User: How can a small protein grip a site that mixes exposed greasy side chains, charged arginines and loops with bare backbone? The target is the indoleacetate decarboxylase activating enzyme from Tractidigestivibacter scatoligenes, and the binder is a 64-residue minibinder.

Target: MKNEDGKLKAMIFDIQSFSTHDGPGIRTNVFFKGCTLRCPWCANPESQKGNPQLLYTKMKCIGCMCCARACPYGAVSAITDPDEIKRVGYVHHDRSKCDKCTTHECLSACFQEALSIAGELMTVDDVMKKIDRDAVVYRNKGGVTVSGGDPLLHPDFLEELLCRCHEKAYNVALESELCVPTKNLERVMPYIDYYYTDCKIIDPVEHKRITGVSNDIILKNLRLIGERCPERMVLRTPIIPGFTDSDENIDGIASFAAECHFPTMNILPYHKLGVTKHERLGSTYQLPNVQPPSDAQMHHLADIIEAHGVKCIIN

Starting binder: SEYYNNDYEDGKVVIDEDQARALVKLILEDFGDLSEDRLRRYGEIKGWHPKLIETVIKAYLEMR

Backbone model:
Amino acid sequence: MKNEDGKLKAMIFDIQSFSTHDGPGIRTNVFFKGCTLRCPWCANPESQKGNPQLLYTKMKCIGCMCCARACPYGAVSAITDPDEIKRVGYVHHDRSKCDKCTTHECLSACFQEALSIAGELMTVDDVMKKIDRDAVVYRNKGGVTVSGGDPLLHPDFLEELLCRCHEKAYNVALESELCVPTKNLERVMPYIDYYYTDCKIIDPVEHKRITGVSNDIILKNLRLIGERCPERMVLRTPIIPGFTDSDENIDGIASFAAECHFPTMNILPYHKLGVTKHERLGSTYQLPNVQPPSDAQMHHLADIIEAHGVKCIIN
Amino acid sequence: SEYYNNDYEDGKVVIDEDQARALVKLILEDFGDLSEDRLRRYGEIKGWHPKLIETVIKAYLEMR
């Protein structure tokens, strides 16, 4: 995507320095807006919309109402019920009005910094400046992880960014569902050291019912990685009780991983990672009552996977 | 079994003294003056392994 000056831009909702969980070493994580999936367990719900979104962090709010006085649209009101204050915070945002707001005058009015915006149009140079600042801590193992929604939905921007990272010898990890045209993947494959892809549900009808899209293109793109560089794939399956945890599903994914020659399959026990993000967005997390799978269940699923000759890693 | 571990399983990260000093310097550029307690809490919020937190705190105290 280009603007008036001809520079490529992408909507970035976060850049997280000094991460240790999203690839080897110490990393800078760049989070893109845009996702084709609507997974109920999504940990990055702010990636599902392409526009900038107001975030409210109730723990920082003191209830002074300066934001309400600054808002020209009447979108901010006080919460006075003590039970609601505990649950929501001191202020309520009418998101039907906030979603249309382009000025966010409430931000400058909040001296507690309880308000922020998820989403900023950034040039490749803007993103590289933040990456280059952190590079002193990468050493031999660290680097850049691109994630969020799906970075491959921004193929021109991503190709330029990753090429620049590659020229600097930064390690590059791509977190992507691969739910994109194959040409978007092919353009960036020369620059990728690690792929982190969730294979959630093997059945295409169930995948569509639960996530909103079929997995046909996802499986095609995974096969391409399997043909060209299977050793770079870190295949992952989040184990969400009632959604992804059936023996049939895990067996099917493991069989697919074996066909692709992926060396490992990672299974991740469900945790409520998205609850705080939904709270900040003023939206509802869909799975409040789903409990993590038991250790016994995780080991049972690992046994199914290893029966296919695929090494299972329980995260 | 493979030795992908950085001394510890689960993606735990070990850094040298120069990396630790660089990391402290960058954190202080972002947040200004931080107490030891707040720097420790920062590492906890980031989900850093306790040994990484210890290494960073040690560097911070030596740089004071």
């Amino acid at each position: 995507m280009k603007n008036e000056d001809g520079k490529l831009k992408a909507m970035i909702f976060d850049i997280q320095s000094f991460s240790t969980h999203d690839g080897p070493g110490i990393r800078t994580n760049v989070f893109f807006k845009g996702c084709t999936l609507r997974c109920p367990w999504c940990a990055n719900p702010e990636s599902q919309k392409g526009n900038p979104q107001l975030l409210y962090t109730k723990m920082k709010c003191i209830g002074c109402m300066c934001c309400a006085r600054a808002c020209p649209y009447g979108a901010v009101s006080a919460i006075t019920d003590p039970d609601e204050i505990k649950r929501v915070g001191y202020v309520h945002h009418d998101r039907s009005k906030c979603d249309k707001c382009t000025t966010h005058e409430c931000l400058s009015a909040c001296f507690q910094e309880a308000l922020s915006i998820a989403g900023e149009l950034m040039t490749v140079d803007d993103v590289m400046k933040k990456i280059d600042r952190d590079a002193v801590v990468y050493r031999n193992k660290g680097g850049v992880t691109v994630s969020g929604g799906d970075p491959l939905l921004h193929p021109d921007f991503l190709e330029e960014l990753l090429c620049r990272c590659h020229e600097k010898a930064y390690n590059v990890a791509l977190e992507s569902e691969l739910c994109v045209p194959t040409k978007n993947l092919e353009r960036v494959m020369p620059y990728i050291d690690y792929y982190y892809t969730d294979c959630k549900i093997i059945d295409p009808v169930e995948h569509k019912r639960i996530t909103g899209v079929s997995n046909d293109i996802i499986l095609k793109n995974l096969r391409l990685i399997g043909e060209r560089c299977p050793e770079r794939m870190v295949l992952r399956t989040p184990i969400i009780p009632g959604f992804t945890d059936s023996d049939e599903n895990i067996d099917g994914i493991a069989s697919f991983a074996a066909e692709c020659h992926f060396p490992t399959m990672n299974i991740l026990p469900y945790h409520k990672l998205g609850v705080t993000k939904h709270e900040r967005l003023g939206s509802t997390y869909q799975l409040p009552n789903v409990q993590p799978p038991s250790d016994a269940q995780m080991h049972h699923l690992a046994d199914i996977i290893e029966a296919h000759g695929v090494k299972c890693i329980i995260n | 079994s493979e030795y992908y571990n950085n001394d510890y399983e689960d993606g735990k990260v070990v850094i040298d003294e120069d990396q630790a000093r660089a990391l402290v310097k960058l954190i202080l550029e972002d947040f200004g003056d931080l107490s030891e307690d707040r720097l420790r809490r920062y590492g906890e919020i980031k989900g850093w392994h306790p040994k990484l937190i210890e290494t960073v705190i040690k560097a911070y105290l030596e740089m004071r």

Expert: It has to cover the greasy patches while finding partners for the polar groups it buries. At the start, the binder's first helix lies against target F18, V136 and V137, with binder D16 and D30 forming salt bridges to target R139 and R133. Every structure here is modelled, so every binding effect is a prediction.

User: What does E2N+N6I+G47Q do to binding?

Expert: It is predicted to strengthen binding, and this variant becomes the working design. In the binder's N-terminal loop, neither E2 nor N6 has a steady contact. After the swaps the binder repositions, with N2 against target C42 and I6 against target R236, L268 and N315. Binder loop position 47 keeps its backbone hydrogen bond to target H21, and binder Y42 now reaches target F18. Isoleucine plausibly suits the leucine and the arginine's hydrocarbon stem, but this trial cannot separate the swaps.

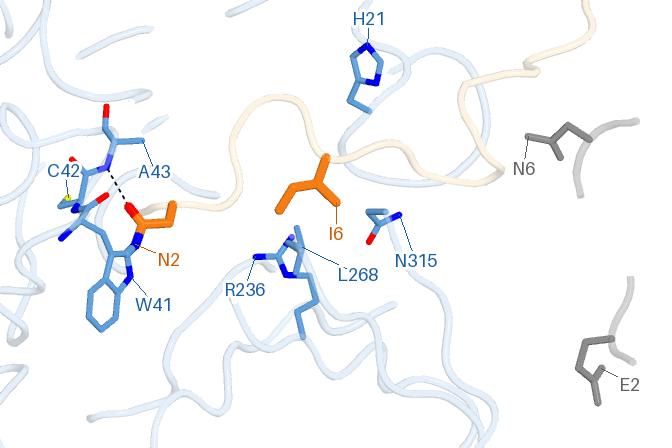
N6I and E2N near target C42, R236, L268 and N315, with old side chains gray, new ones orange and target residues blue. The close-ups each come from a single predicted structure, whose polar contacts are dashed; a bond that most other predictions lack is treated as absent in the text.

User: Up, down or flat: how does Y8D+P50D+L52F affect binding?

Expert: Flat, by prediction, so the working design stays. Binder loop residue Y8 rests on target G23, P24 and Y196, contacts that aspartate gives up. In the binder's third helix, position 50 stays free, while F52 covers target T20 and I26, where leucine only grazed T20. As the pose moves, binder Y3 gains target D22 and Y196, and binder I6 leaves target R236 and L268. Gains and losses may cancel.

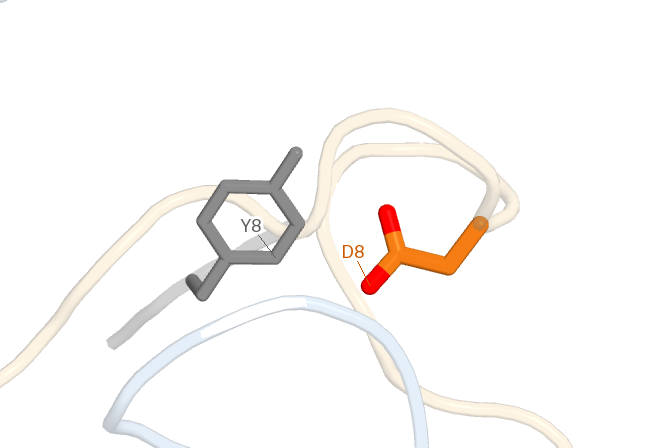
Y8D, with no target residue close enough to draw.

User: Does binding get better or worse with S1D+Q19T+L26Q?

Expert: Much worse, the prediction says, with no reliable pose to inspect. Binder S1, at the chain's tip, only brushes the target. In the first helix, binder Q19 hydrogen-bonds to the backbone of target V137 and leans on R139, while binder L26 meets target F18, R133 and V136. Threonine may be too short for that bond, and glutamine too polar for that patch.

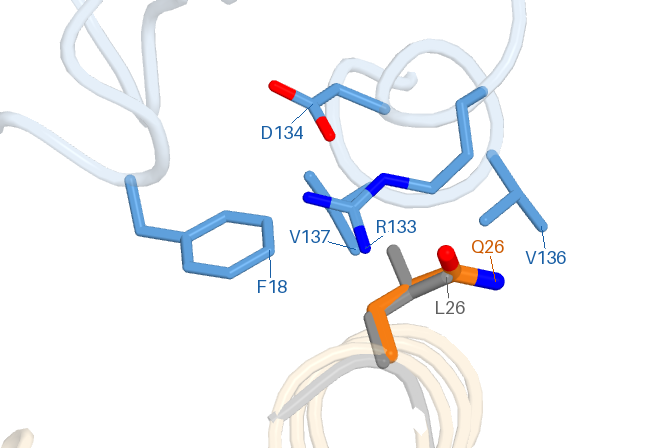
L26Q laid onto the earlier pose, beside target F18, R133 and V136.

User: If we make Y8D+K51D+L52F, do we lose affinity?

Expert: No, predicted affinity is about the same, and the swaps are not kept. Binder D8 again abandons the tyrosine's contacts, just grazing target K141, and F52 again covers target T20 and I26. Position 51, in the third helix, stays unengaged. The shifted binder gains a hydrogen bond from its N5 to the backbone of target G23, but its I6, L23 and Y42 each lose some packing. Y8 seems dispensable, at least alongside F52.

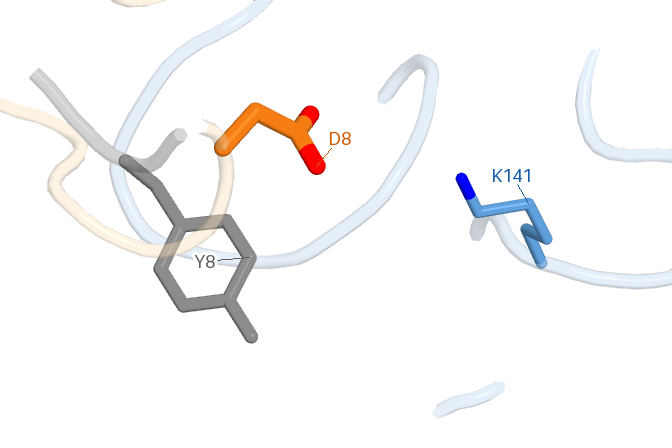
Y8D near target K141.

User: Is I6M+V13I+K46E expected to increase affinity?

Expert: No, a large decrease is expected, and no dependable pose emerges. Methionine replaces the branched I6 with a more flexible chain, and isoleucine enlarges binder loop residue V13, which sits on target T20 and G25. Binder K46, in the second helix, hydrogen-bonds to the backbone of target S17. Glutamate cannot donate such a bond, which may contribute.

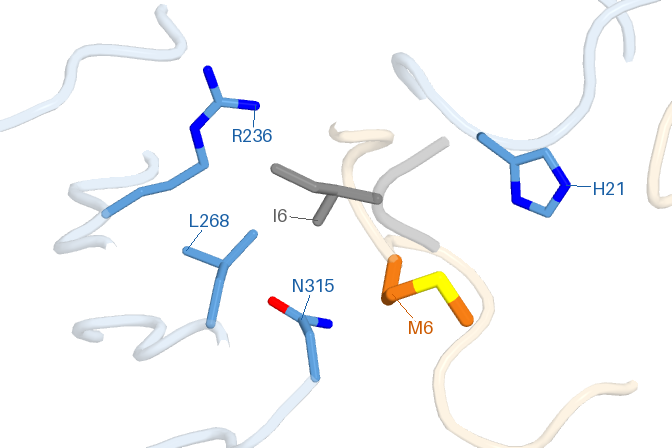
I6M laid onto the earlier pose, beside target R236, L268 and N315.

User: With N2R+V13T+K46R, does the binder hold on any differently?

Expert: Yes, its predicted hold weakens. Binder position 2 trades target C42 for a glancing touch on L273, and in the altered pose binder I6 leaves target L268. Binder T13 keeps target T20 and G25, and binder R46 keeps the bond to target S17. The loosened N-terminal loop or the more polar threonine could be responsible.

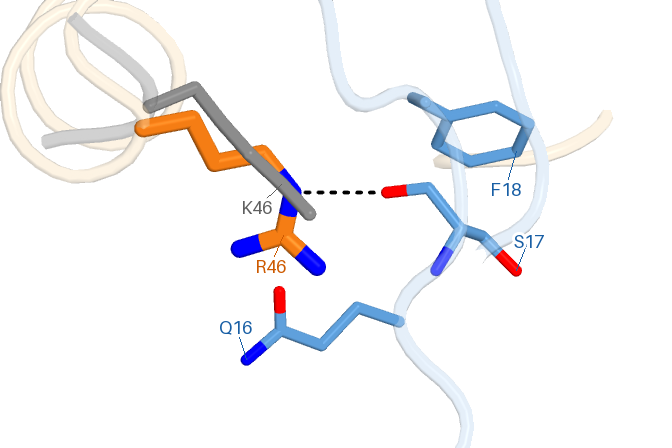
K46R beside target Q16, S17 and F18.

User: What does Y3M+D18N+I27V do to binding?

Expert: It sharply weakens predicted binding. Binder Y3, in the N-terminal loop, and D18, in the first helix, lose only faint contacts, the latter with target R139. Position 27 on that helix still meets target F18 as the smaller valine. The binder moves, its Y8 gaining target K141 and its I6 leaving target R236 and L268. These changes don't readily explain so large a drop.

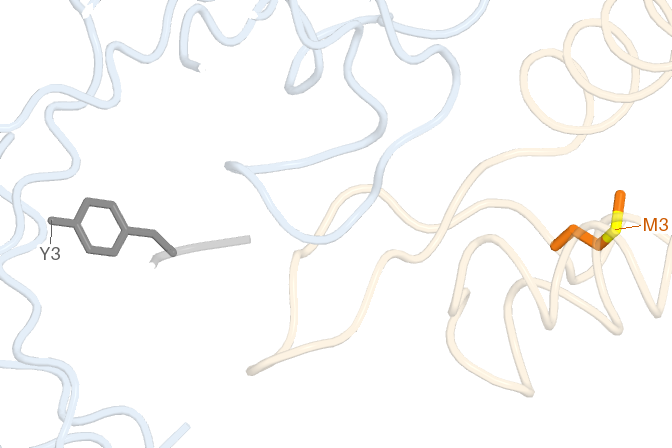
Y3M, with no target residue within drawing range.

User: Is it up, down or flat for Y4V+I6Y+K46H?

Expert: Far down, as modelled. Binder loop residue Y4 lies on target F31 and N44, whereas valine only skims the surface. Binder Y6 lands on target H21 and G23, away from the isoleucine's patch, and binder H46 loses the bond to target S17, perhaps for lack of reach. In the rearranged pose, binder N2 and Y3 find target A43 and P238, apparently too little compensation.

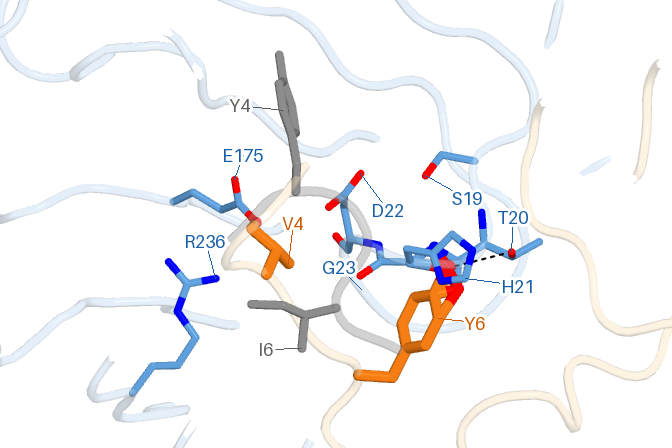
Y4V and I6Y near target H21, D22, G23 and R236.

User: Is binding better or worse with Y8K+D16E+L23A?

Expert: Far worse in the prediction, which settles on no trustworthy pose. Binder loop residue D16 pairs with target R139, and glutamate keeps the charge but changes its reach. Binder L23, in the first helix, covers target F18 and V137, where alanine would probably leave a gap. Lysine replaces the Y8 ring, but earlier variants tolerated losing it, so ring loss alone seems an unlikely cause.

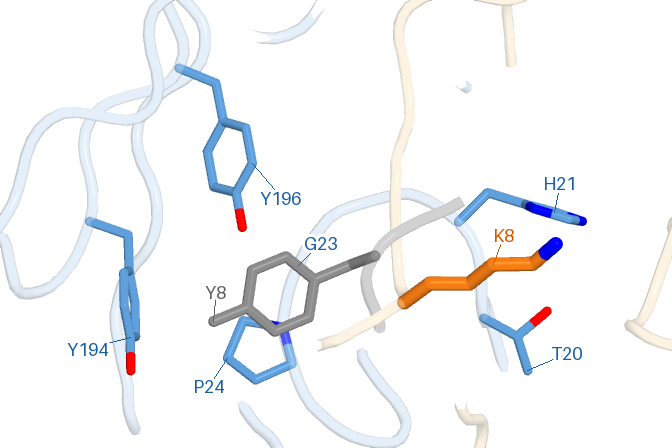
Y8K beside target G23, P24, Y194 and Y196.

User: Does F31L+K51D+I57V cost us affinity?

Expert: No, predicted affinity rises, and this becomes the working design. Binder position 31 is in the first helix, and 51 and 57 are in the third. None touches the target steadily before or after, so contacts don't explain the gain. Smaller hydrophobic side chains or the reversed charge might help the binder's own fold, but that is conjecture.

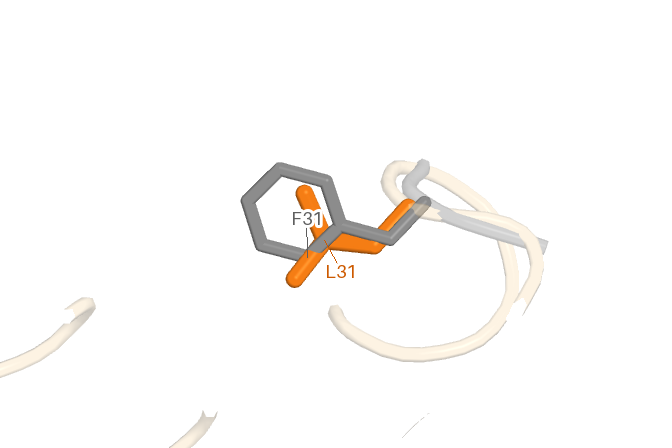
F31L, with no target residue near enough to show.

User: Should we expect Y3F+D7E+L26I to increase affinity?

Expert: No, a decrease is expected. In the working design, binder loop residue D7 hydrogen-bonds to target H21, and the longer glutamate loses that bond. Binder position 3 stays marginal without its hydroxyl, and binder I26 still meets target F18 and R133. The pose shifts, costing binder I6 its backbone hydrogen bond with target D22 and its contact with L268. The loop may depend on precise spacing.

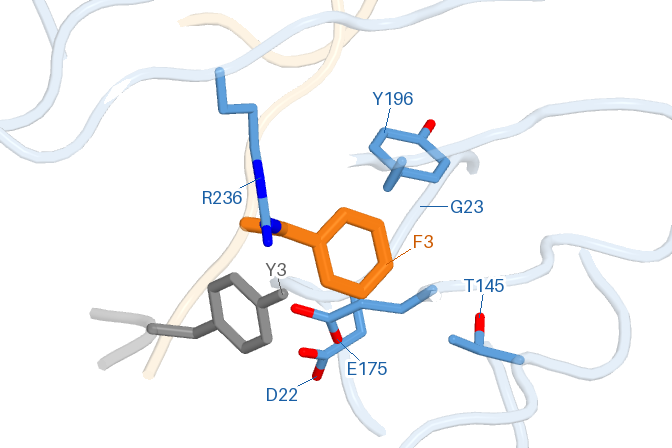
Y3F near target D22, E175, Y196 and R236.

User: Does N2S+D16I+L26Y change the binder's hold?

Expert: Yes, the predicted hold is far weaker, with no convincing pose. Binder N2 by now only brushes target W41, C42 and A43, so serine has little to lose. Isoleucine cannot keep the salt bridge from binder D16 to target R139, and tyrosine may crowd the spot where binder L26 meets target F18 and R133.

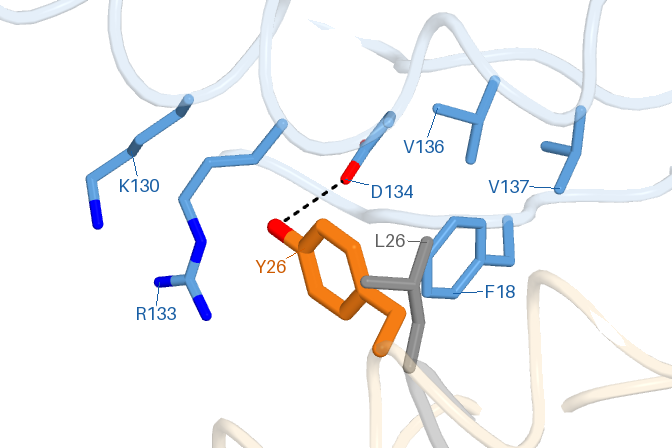
L26Y beside target F18, R133, V136 and V137.

User: What happens to binding with N5F+Y8L+D30V?

Expert: It weakens greatly in the prediction. Binder loop position 5 loses target H21, and position 8 loses target G23, P24 and Y194. In the first helix, binder V30 cannot replace the salt bridge to target R133. As the binder moves, its K46 gains target F18, but its I6 and D7 lose their hydrogen bonds and I6 leaves target L268. Added hydrophobicity seems a poor trade for matched polar contacts.

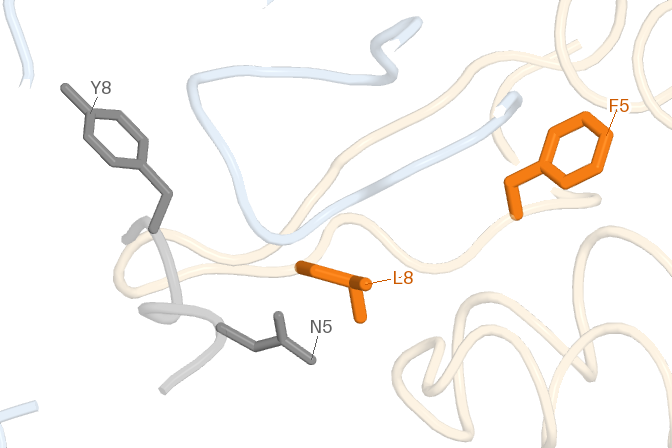
N5F and Y8L, with no target residue close enough to appear.

User: Up, down or flat for Y4D+Y8F+L26G?

Expert: Down, by prediction. Binder Y4 now rests on target L268 and L273, a greasy surface that aspartate leaves. Binder F8 keeps target G23 and meets Y196, while binder G26, lacking a side chain, scarcely reaches target F18 and R133. The shift also pulls binder I6 off target D22, R236 and L268. Lost packing is a plausible cause, and glycine may also loosen the helix.

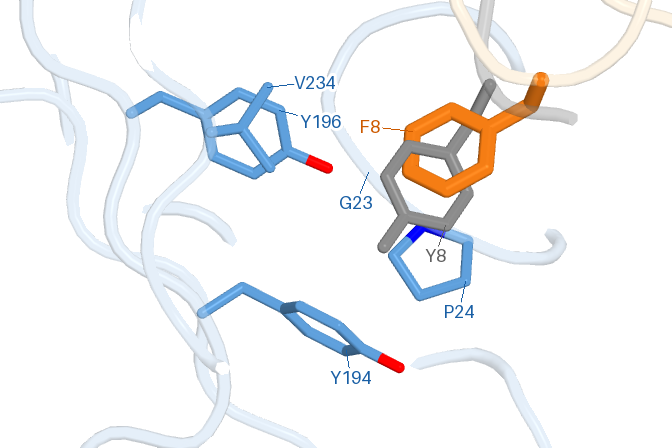
Y8F beside target G23, P24, Y194 and Y196.

User: Does binding improve or worsen with Y8F+Y42W+Q47D?

Expert: It is predicted to worsen greatly, though the contacts don't show why. Binder F8 keeps the tyrosine's partners, and W42, in the second helix, still meets target F18, now joined by binder K46. Binder position 47 exchanges its backbone bond to target H21 for another hydrogen bond and packing there. Tryptophan's bulk or aspartate's charge might carry an unseen cost.

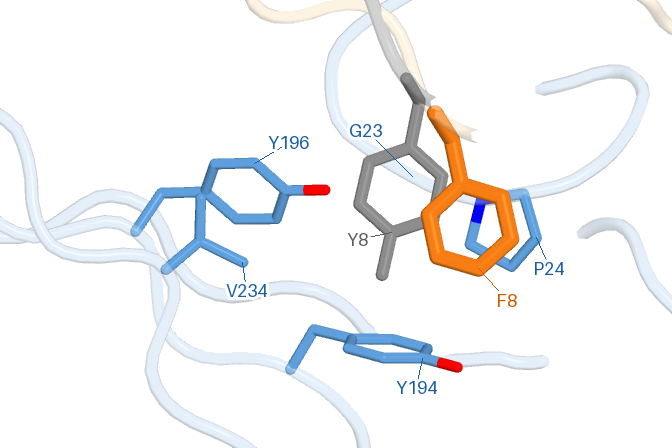
Y8F among target G23, P24, Y194, Y196 and V234.

User: Which design comes out best, and what does this target want?

Expert: The best carries E2N+N6I+F31L+G47Q+K51D+I57V. It is predicted to bind far better than the start, with a confidently modelled interface.

Final binder: SNYYNIDYEDGKVVIDEDQARALVKLILEDLGDLSEDRLRRYGEIKQWHPDLIETVVKAYLEMR

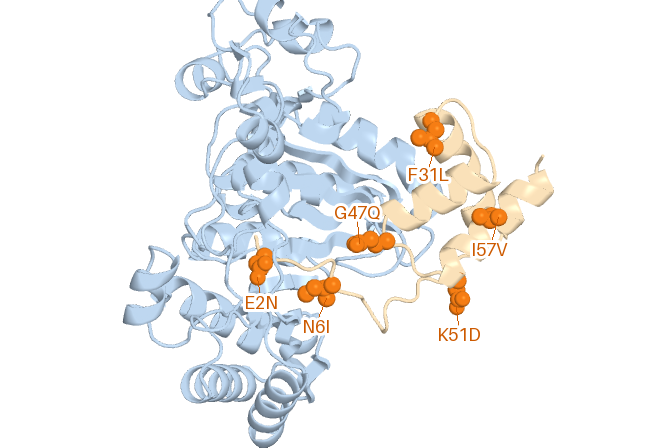
The final complex, with the target pale blue, the binder pale orange and side chains that differ from the start as orange spheres.

The predictions favor hydrophobic cover for target F18 and its neighbors, from binder L23, L26, I27 and Y42, with binder V13 and I15 on target T20, G25 and I26. Around that, they favor acids facing the arginines: binder D16 for target R139, and binder E29 and D30 for target R133. Binder Q19, K46, Q47 and W48 add hydrogen bonds to target V137, S17, H21 and F18, respectively.

In the binder's N-terminal loop, they favor aromatic Y4 on target L268 and L273, branched I6 on target R236, L268 and N315, and the short D7 bonding to target H21. Binder position 8 can accept aspartate, at least together with F52.

Since swaps always come in groups, no single one is proven responsible. Still, the predictions argue against removing the salt bridges, shrinking binder L23, or replacing binder I6, L26 or K46, and even conservative swaps at the interface need caution.